Side-chain preferences of a minibinder against an Asgard DUF2240 protein

A tyrosine on a loop of the target, a DUF2240 family protein from the Asgard group, meets both the first and third helices of a 94-residue minibinder. Beside it lies a largely nonpolar surface of leucines and methionines, bordered by a histidine and several acidic residues. The structures described here, and every effect on binding, come from computational prediction rather than laboratory measurement.

The target sequence is: MILAHLFRKRGREVNIEDAVRFLSFQCRYGRPTEVRRMLTLALNHEMISREGDHIRAEFLYHQQYLAPDMATTMRVQVSNSVEPMS

The starting binder sequence is: GFSPATRRRLRRELRRQIRAHERDLRELEALPGADPRLLRRFRRILRQAKELFRALFDGGGVSPAQEGELALSIIFRIGVLQRISADIRARAAQ

Predicted structure:
Amino acid sequence: MILAHLFRKRGREVNIEDAVRFLSFQCRYGRPTEVRRMLTLALNHEMISREGDHIRAEFLYHQQYLAPDMATTMRVQVSNSVEPMS
Amino acid sequence: GFSPATRRRLRRELRRQIRAHERDLRELEALPGADPRLLRRFRRILRQAKELFRALFDGGGVSPAQEGELALSIIFRIGVLQRISADIRARAAQ
């Protein structure tokens, strides 16, 4: 799962703008707006927490619960009704 | 949306994870010292993941956009369950 990759590379707490750049351009997960919507969804489901300009992982990101090929090939489009994290 | 092959593979993987957490819940319920608040949260989130799974794979007519959002919602809940399970076990061991 792409959030696990983010936190494994950057640590448990990550600046939001850095996370968006990493996931959008290095990981090519999606466009920046799509990444921001995914982050909001993760926040709403308590997968991450937010304080100021930073997000913090609330899951065990050293463990992978999906097969690696499924985690890397899975790309989802989040509904436009989900507010992008800013 | 997902290709049919990706959809079948995702269904298999998510079902396997949900069933693993159902087994984990039985162990947690039998664990002396398990925090009742955390158990209640674990049960609620597992129930929600199961409901979303049925909506995505057993229900009628989700749109391609909704398909992605539902899949992510299930995946996120599975991740939270792993954390709650670890927290219950750690607190019970103290």
């Amino acid at each position: 799962m792409i959030l696990a990759h983010l936190f494994r590379k950057r640590g448990r707490e990550v600046n939001i703008e850095d996370a968006v750049r990493f996931l959008s351009f290095q990981c090519r997960y999606g466009r920046p707006t799509e990444v921001r919507r995914m982050l909001t969804l993760a926040l709403n489901h308590e997968m991450i927490s937010r304080e100021g300009d930073h997000i913090r992982a609330e899951f065990l990101y050293h463990q992978q619960y999906l097969a690696p090929d499924m985690a890397t090939t899975m790309r989802v489009q989040v509904s436009n009704s989900v507010e992008p994290m800013s | 949306g997902f290709s049919p092959a990706t959809r079948r593979r995702l269904r298999r993987e998510l079902r396997r994870q949900i069933r693993a957490h159902e087994r984990d819940l039985r162990e947690l319920e039998a664990l002396p010292g398990a925090d009742p608040r955390l158990l209640r949260r674990f049960r609620r989130i597992l129930r929600q993941a199961k409901e979303l799974f049925r909506a995505l794979f057993d229900g009628g007519g989700v749109s391609p956009a909704q398909e992605g959002e539902l899949a992510l919602s299930i995946i996120f809940r599975i991740g939270v369950l792993q954390r709650i399970s670890a927290d219950i076990r750690a607190r019970a061991a103290q």

The binder's third helix supplies most of the interface, running from target Leu41 and His45 towards Leu60 and the loop tyrosine, Tyr65. Each design makes one replacement in the parent sequence, the best binder up to that point, and a replacement is carried forward only if it improves on that parent.

L72F enlarges a third-helix leucine that rests against target Leu41 and Val76. Following this replacement, predicted binding is reduced. The variant has no reliably placed complex, but a plausible reading is that a rigid ring fits poorly in the space occupied by leucine.

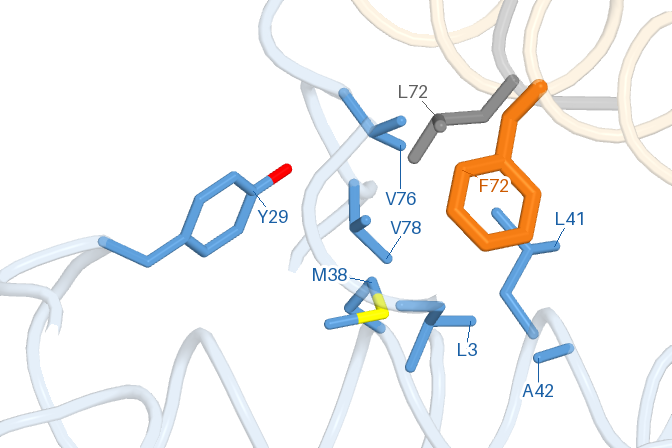
L72F beside target Leu41 and Val76, with the old side chain in gray, the new one in orange and target residues in blue. These views use one predicted model apiece and draw its polar contacts as dashes; the text goes by what most predictions agree on, which may be fewer bonds.

F76I removes an aromatic ring from the same helix, where it sits among target Leu3, Met38, Leu41, Ala42, His45 and Met47. Under this variant, interaction with the target is expected to be disfavoured. The new contacts are uncertain, although isoleucine probably leaves part of this broad nonpolar pocket empty.

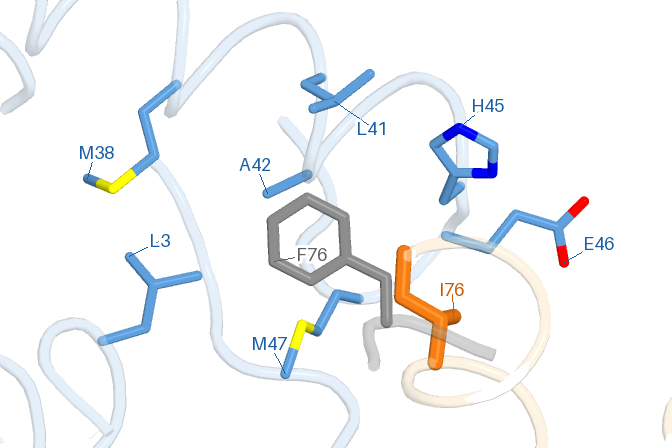
F76I among target Leu3, Met38, Leu41, Ala42, His45 and Met47.

In the first helix, E13F replaces a glutamate that only grazes target Leu66 and Ala67. The model suggests that this leaves affinity lower than before. It offers no dependable arrangement of the two chains; the position may simply be better suited to a polar side chain facing water.

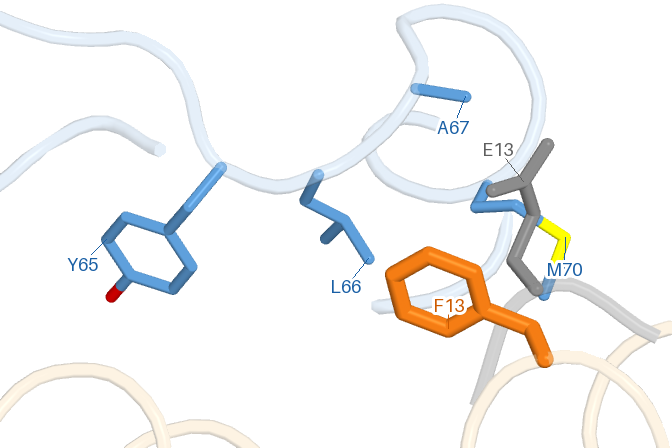
E13F near target Tyr65, Leu66, Ala67 and Met70.

Binder Gln82 lies against target Tyr65, and Q82E gives this third-helix residue a negative charge with little change in shape. Following Q82E, the target is predicted to be bound less well than by the parent sequence. The bound geometry is unresolved, but partly shielding a carboxylate from water beside an aromatic ring is a likely cost.

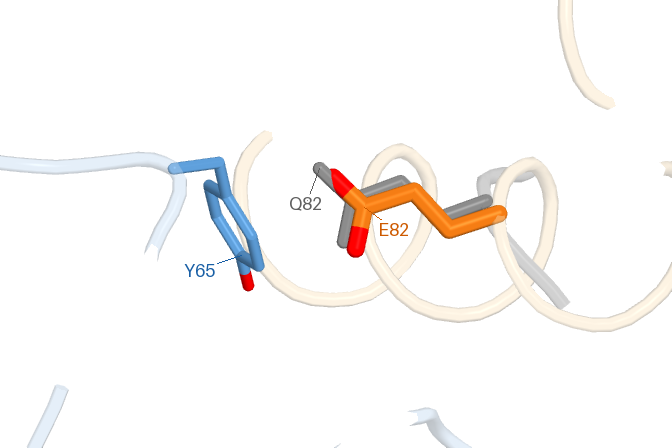
Q82E beside target Tyr65.

E69Y places an aromatic ring early in the third helix, where glutamate touches target Leu41. Following this replacement, computed binding is essentially unaltered, and glutamate is retained. The tyrosine keeps the Leu41 contact and also reaches target Val82, so additional contact does not necessarily bring an advantage.

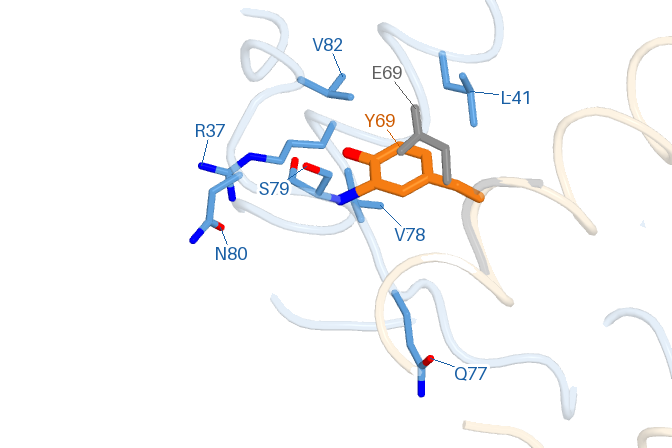
E69Y with target Leu41, Val78, Ser79 and Val82.

I78L exchanges a third-helix isoleucine, which leans on target Tyr65, for its isomer. Under I78L, the modelled interaction is disfavoured. No trustworthy structure shows why, though moving the branch point of the side chain could spoil its fit against the ring.

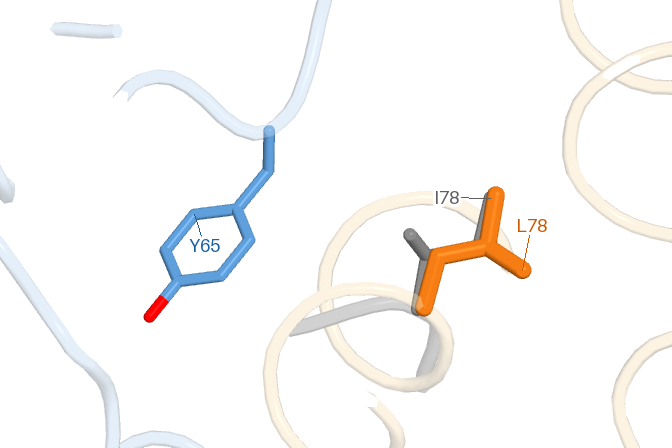
I78L beside target Tyr65.

Further along that helix, binder Arg83 lies against target Glu58 and Leu60, close to the like charge of target Arg12. R83V substitutes a short, neutral side chain. The model suggests that affinity falls, and it cannot place the variant with confidence. Any relief of repulsion seems to be outweighed by losing the reach of arginine, or its charge near Glu58.

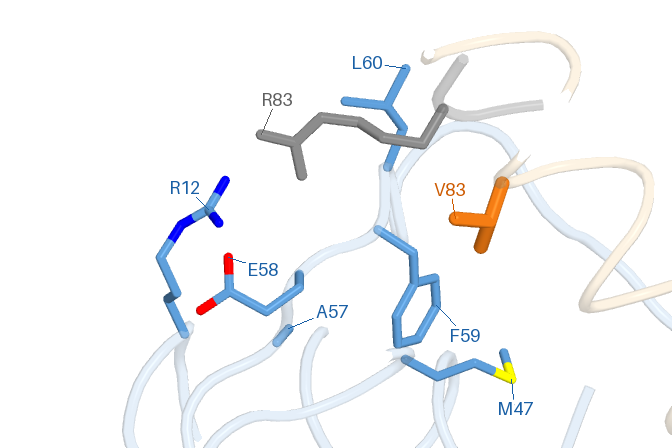
R83V with target Arg12, Glu58, Phe59 and Leu60.

G79A adds a methyl group to a third-helix glycine that makes only marginal contact with target Met47, Phe59 and Tyr65. Following G79A, the target is predicted to be bound better than by the parent sequence. Alanine packs against all three residues, and elsewhere binder Glu69 gains a hydrogen bond to the backbone of target Ser79. The methyl probably fills a small hollow, and alanine also favours a helix more than glycine does. This design becomes the parent sequence.

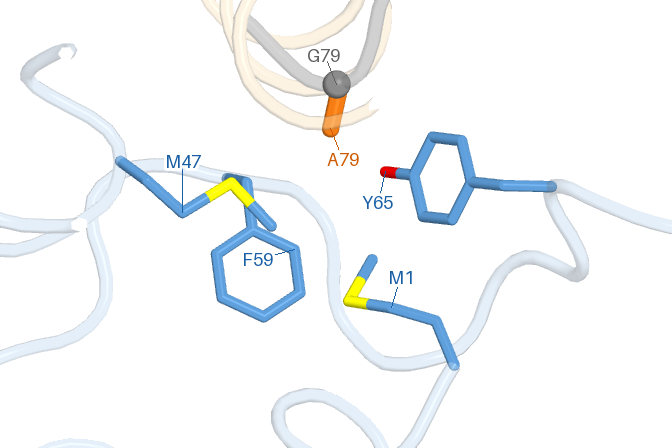
G79A among target Met1, Met47, Phe59 and Tyr65.

In this parent, Leu10 of the first helix contacts target Met74, and L10F makes it aromatic. Following the replacement, predicted binding is about the same, so leucine stays. Phenylalanine touches both target Met70 and Met74, and binder Leu72 also gains contact with Met74. These flexible methionines may accommodate either side chain equally well.

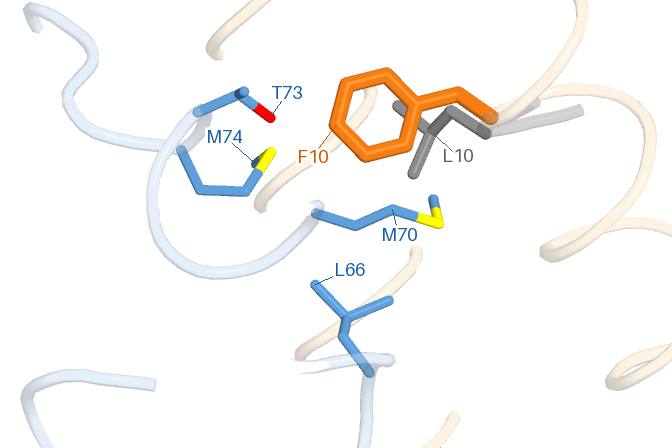
L10F with target Leu66, Met70, Thr73 and Met74.

R83Q puts a neutral amide in place of the binder arginine, which now lies along target Glu58, Phe59 and Leu60 while remaining near Arg12. Under this variant, interaction is expected to be strongly disfavoured. No convincing complex emerges. Taken with valine, the result suggests that neither a polar nor a nonpolar shorter residue supplies what arginine does.

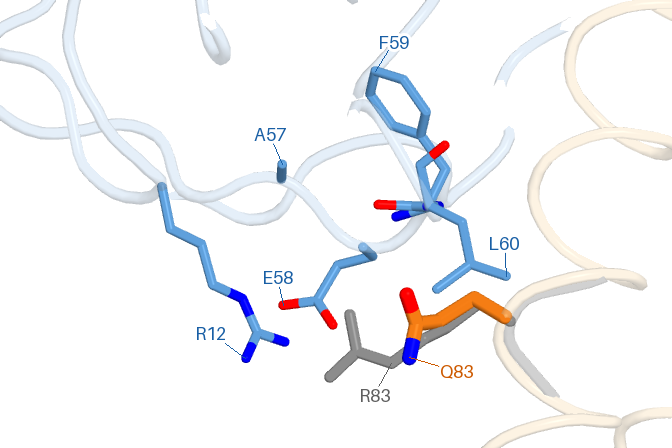
R83Q near target Arg12, Glu58, Phe59 and Leu60.

L72W introduces the largest aromatic side chain where binder Leu72 meets target Leu41 and Val76. The model suggests that this leaves affinity lower than before. The placement of the indole is uncertain, but as with phenylalanine, excess bulk is a reasonable explanation.

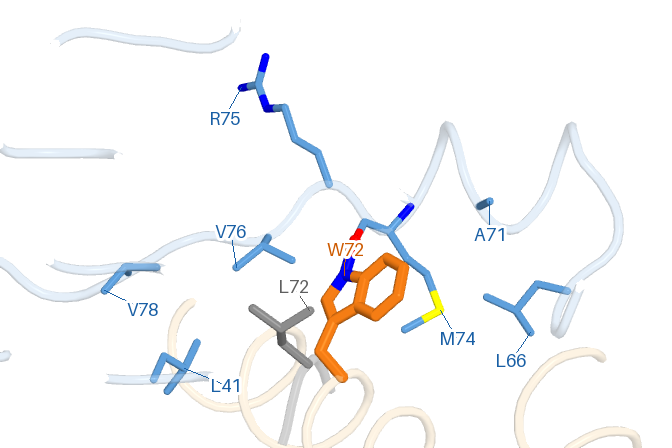
L72W with target Leu41, Met74, Val76 and Val78.

A79M lengthens the binder alanine that nestles against target Met47, Phe59 and Tyr65. Following A79M, the target is expected to be bound more weakly than by the parent sequence. Although the new contacts cannot be established, the series from glycine through alanine to methionine implies room for a methyl group but not for a long chain.

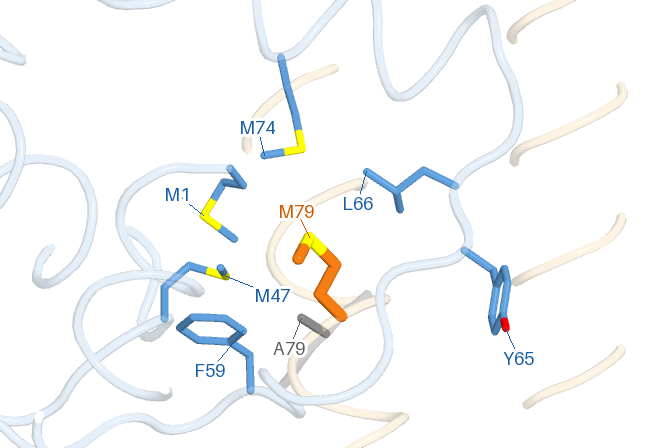
A79M among target Met47, Phe59, Tyr65 and Leu66.

L72F is next made in the Ala79 background, where the binder leucine still touches target Leu41 and Val76. Following the replacement, computed binding is again reduced, with no well-defined docking. Alanine at position 79 apparently does nothing to make a ring acceptable here.

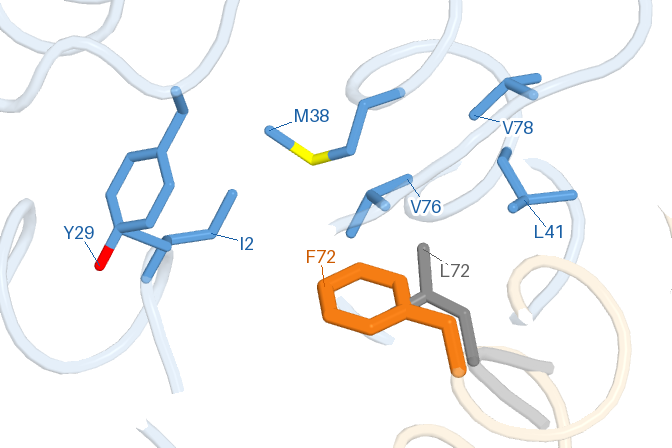
L72F with target Tyr29, Met38, Leu41 and Val76.

R83A trims to a methyl group the binder side chain that spans target Glu58, Phe59 and Leu60. Under R83A, the predicted interaction is greatly disfavoured, and the position of the binder becomes uncertain. Valine, glutamine and alanine all sacrifice both length and positive charge, so either property, or both, could account for the preference for arginine.

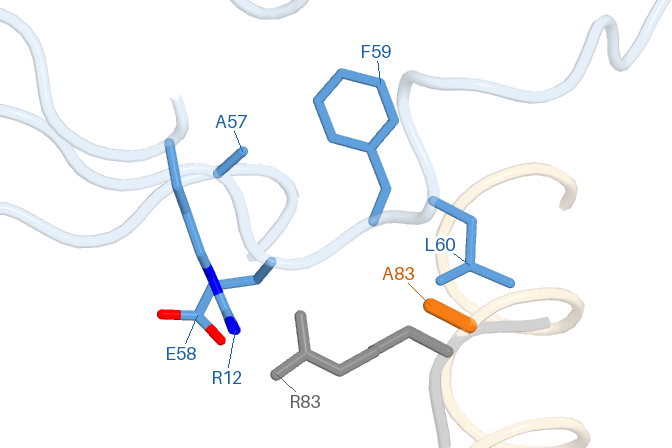
R83A beside target Arg12, Glu58, Phe59 and Leu60.

Q82M replaces the binder glutamine next to target Tyr65 with a nonpolar chain of similar length. The model suggests that affinity remains roughly where it was, and the parent keeps glutamine. Methionine preserves the Tyr65 contact and adds one with target Gln63. The amide thus appears dispensable, which supports charge as the difficulty with glutamate.

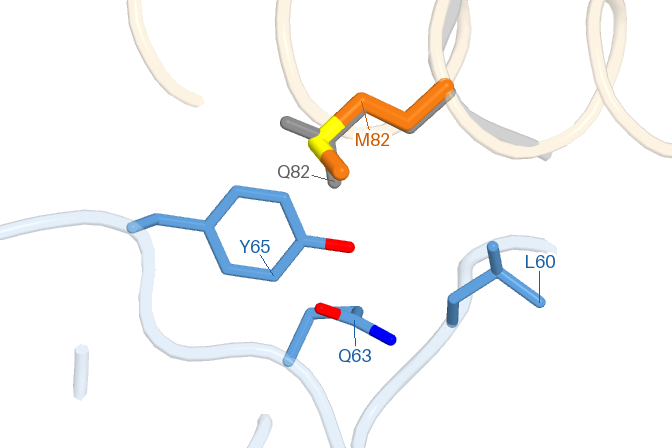
Q82M with target Leu60, Gln63 and Tyr65.

On the first helix, binder Arg9 forms a salt bridge with target Asp69 and rests on Met70. Following its replacement in R9M, the target is predicted to be bound less well than by the parent sequence. The resulting complex is too uncertain to interpret, but methionine cannot form a salt bridge, and that loss is the likely cause.

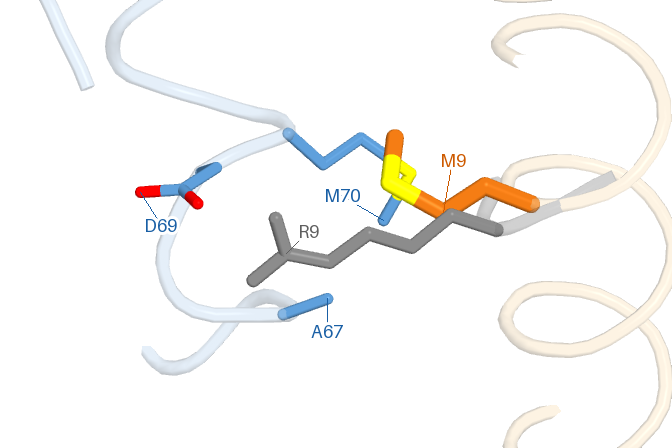
R9M near target Ala67, Asp69 and Met70.

F2V shrinks a phenylalanine in the binder's N-terminal loop that covers target Met74 and Val76. Following F2V, modelled binding is reduced. No secure set of contacts is obtained; valine is presumably too short to cover the same nonpolar patch.

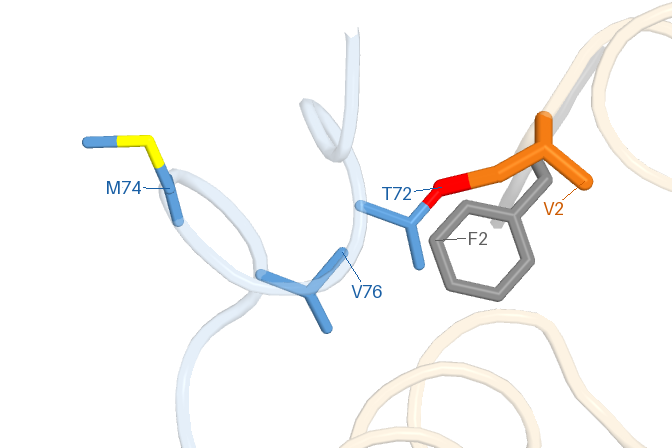
F2V with target Thr72, Met74 and Val76.

G68L adds a branched side chain to a third-helix glycine that just brushes target Val76 and Gln77. Under this variant, interaction is expected to be heavily disfavoured. The variant finds no reliable position of its own. The helix may pass too close to the target loop to admit leucine, so sparse contact at a glycine need not signal spare room.

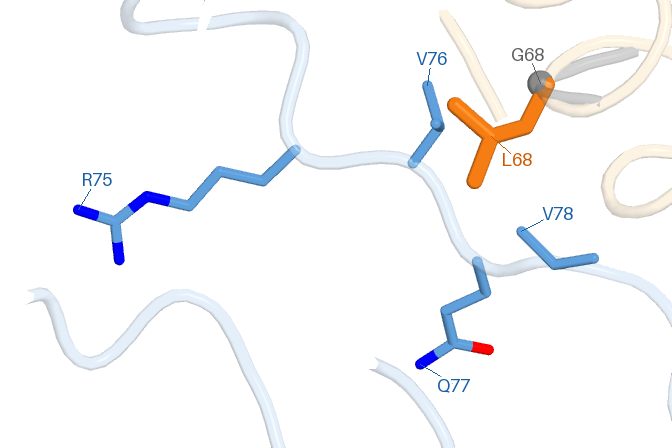
G68L laid onto the pose of the parent sequence, with target Arg75, Val76, Gln77 and Val78.

Binder Arg77, also in the third helix, lies against target His45 and forms a hydrogen bond with it. R77K keeps the positive charge on a slimmer side chain. The model suggests that this leaves affinity far higher than before, and the replacement is carried forward. Lysine still rests against His45 but lacks the hydrogen bond, so its contacts do not explain the large gain.

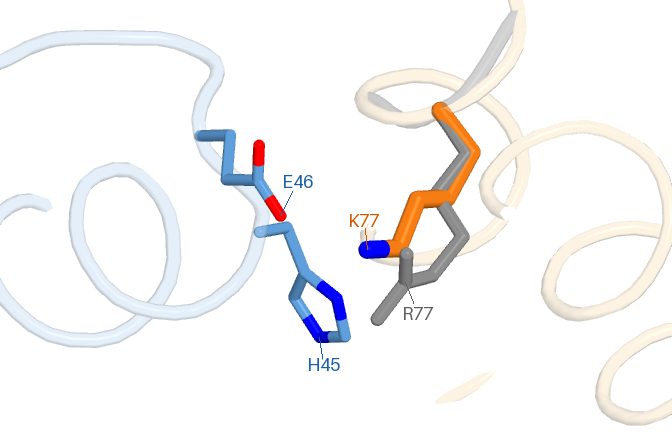
R77K beside target His45 and Glu46.

The best design overall combines G79A and R77K. It is predicted to bind far better than the starting binder, and its interface is modelled with confidence.

Its sequence is: GFSPATRRRLRRELRRQIRAHERDLRELEALPGADPRLLRRFRRILRQAKELFRALFDGGGVSPAQEGELALSIIFKIAVLQRISADIRARAAQ

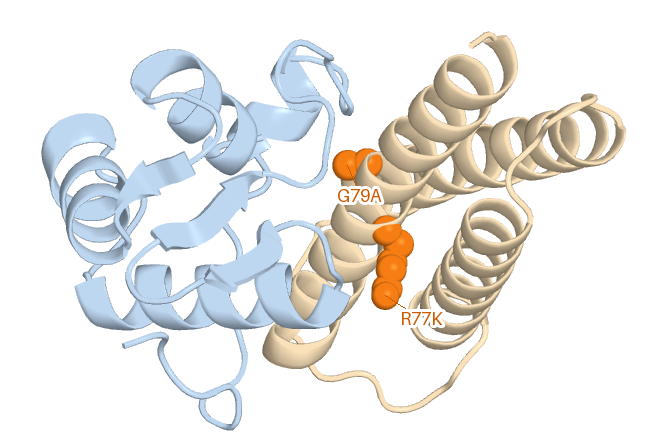
The whole final complex, with the target in pale blue, the binder in pale orange and the side chains introduced by G79A and R77K as orange spheres.

For this target, the predictions favour a third helix whose side chains are closely matched in size to the surface. Binder Phe76 supplies a ring for the pocket around target Met38, Leu41 and Met47, while Leu72 provides a smaller aliphatic group against target Leu41 and Val76. Alanine suits position 79, facing target Met47, Phe59 and Tyr65. Lysine is preferred to arginine at 77, beside target His45, whereas arginine is preferred at 83 despite the nearby target Arg12. Isoleucine is favoured over leucine at 78, although its contact with target Tyr65 is no longer evident in the final model.

Around this core, the predictions favour keeping binder Phe2 against target Met74 and binder Arg9 paired with target Asp69. Binder Arg41 and Arg44 also form modelled salt bridges with target Glu46, though their contribution is untested. There is some latitude at binder positions 10, 69 and 82, where phenylalanine, tyrosine and methionine, respectively, add contacts without a clear predicted benefit. The changes to avoid, on this evidence, are added bulk at 68 or 72, a long chain at 79, smaller aliphatic residues in place of the rings at 2 and 76, phenylalanine at 13, a negative charge at 82, and shorter neutral replacements for the arginines at 9 and 83.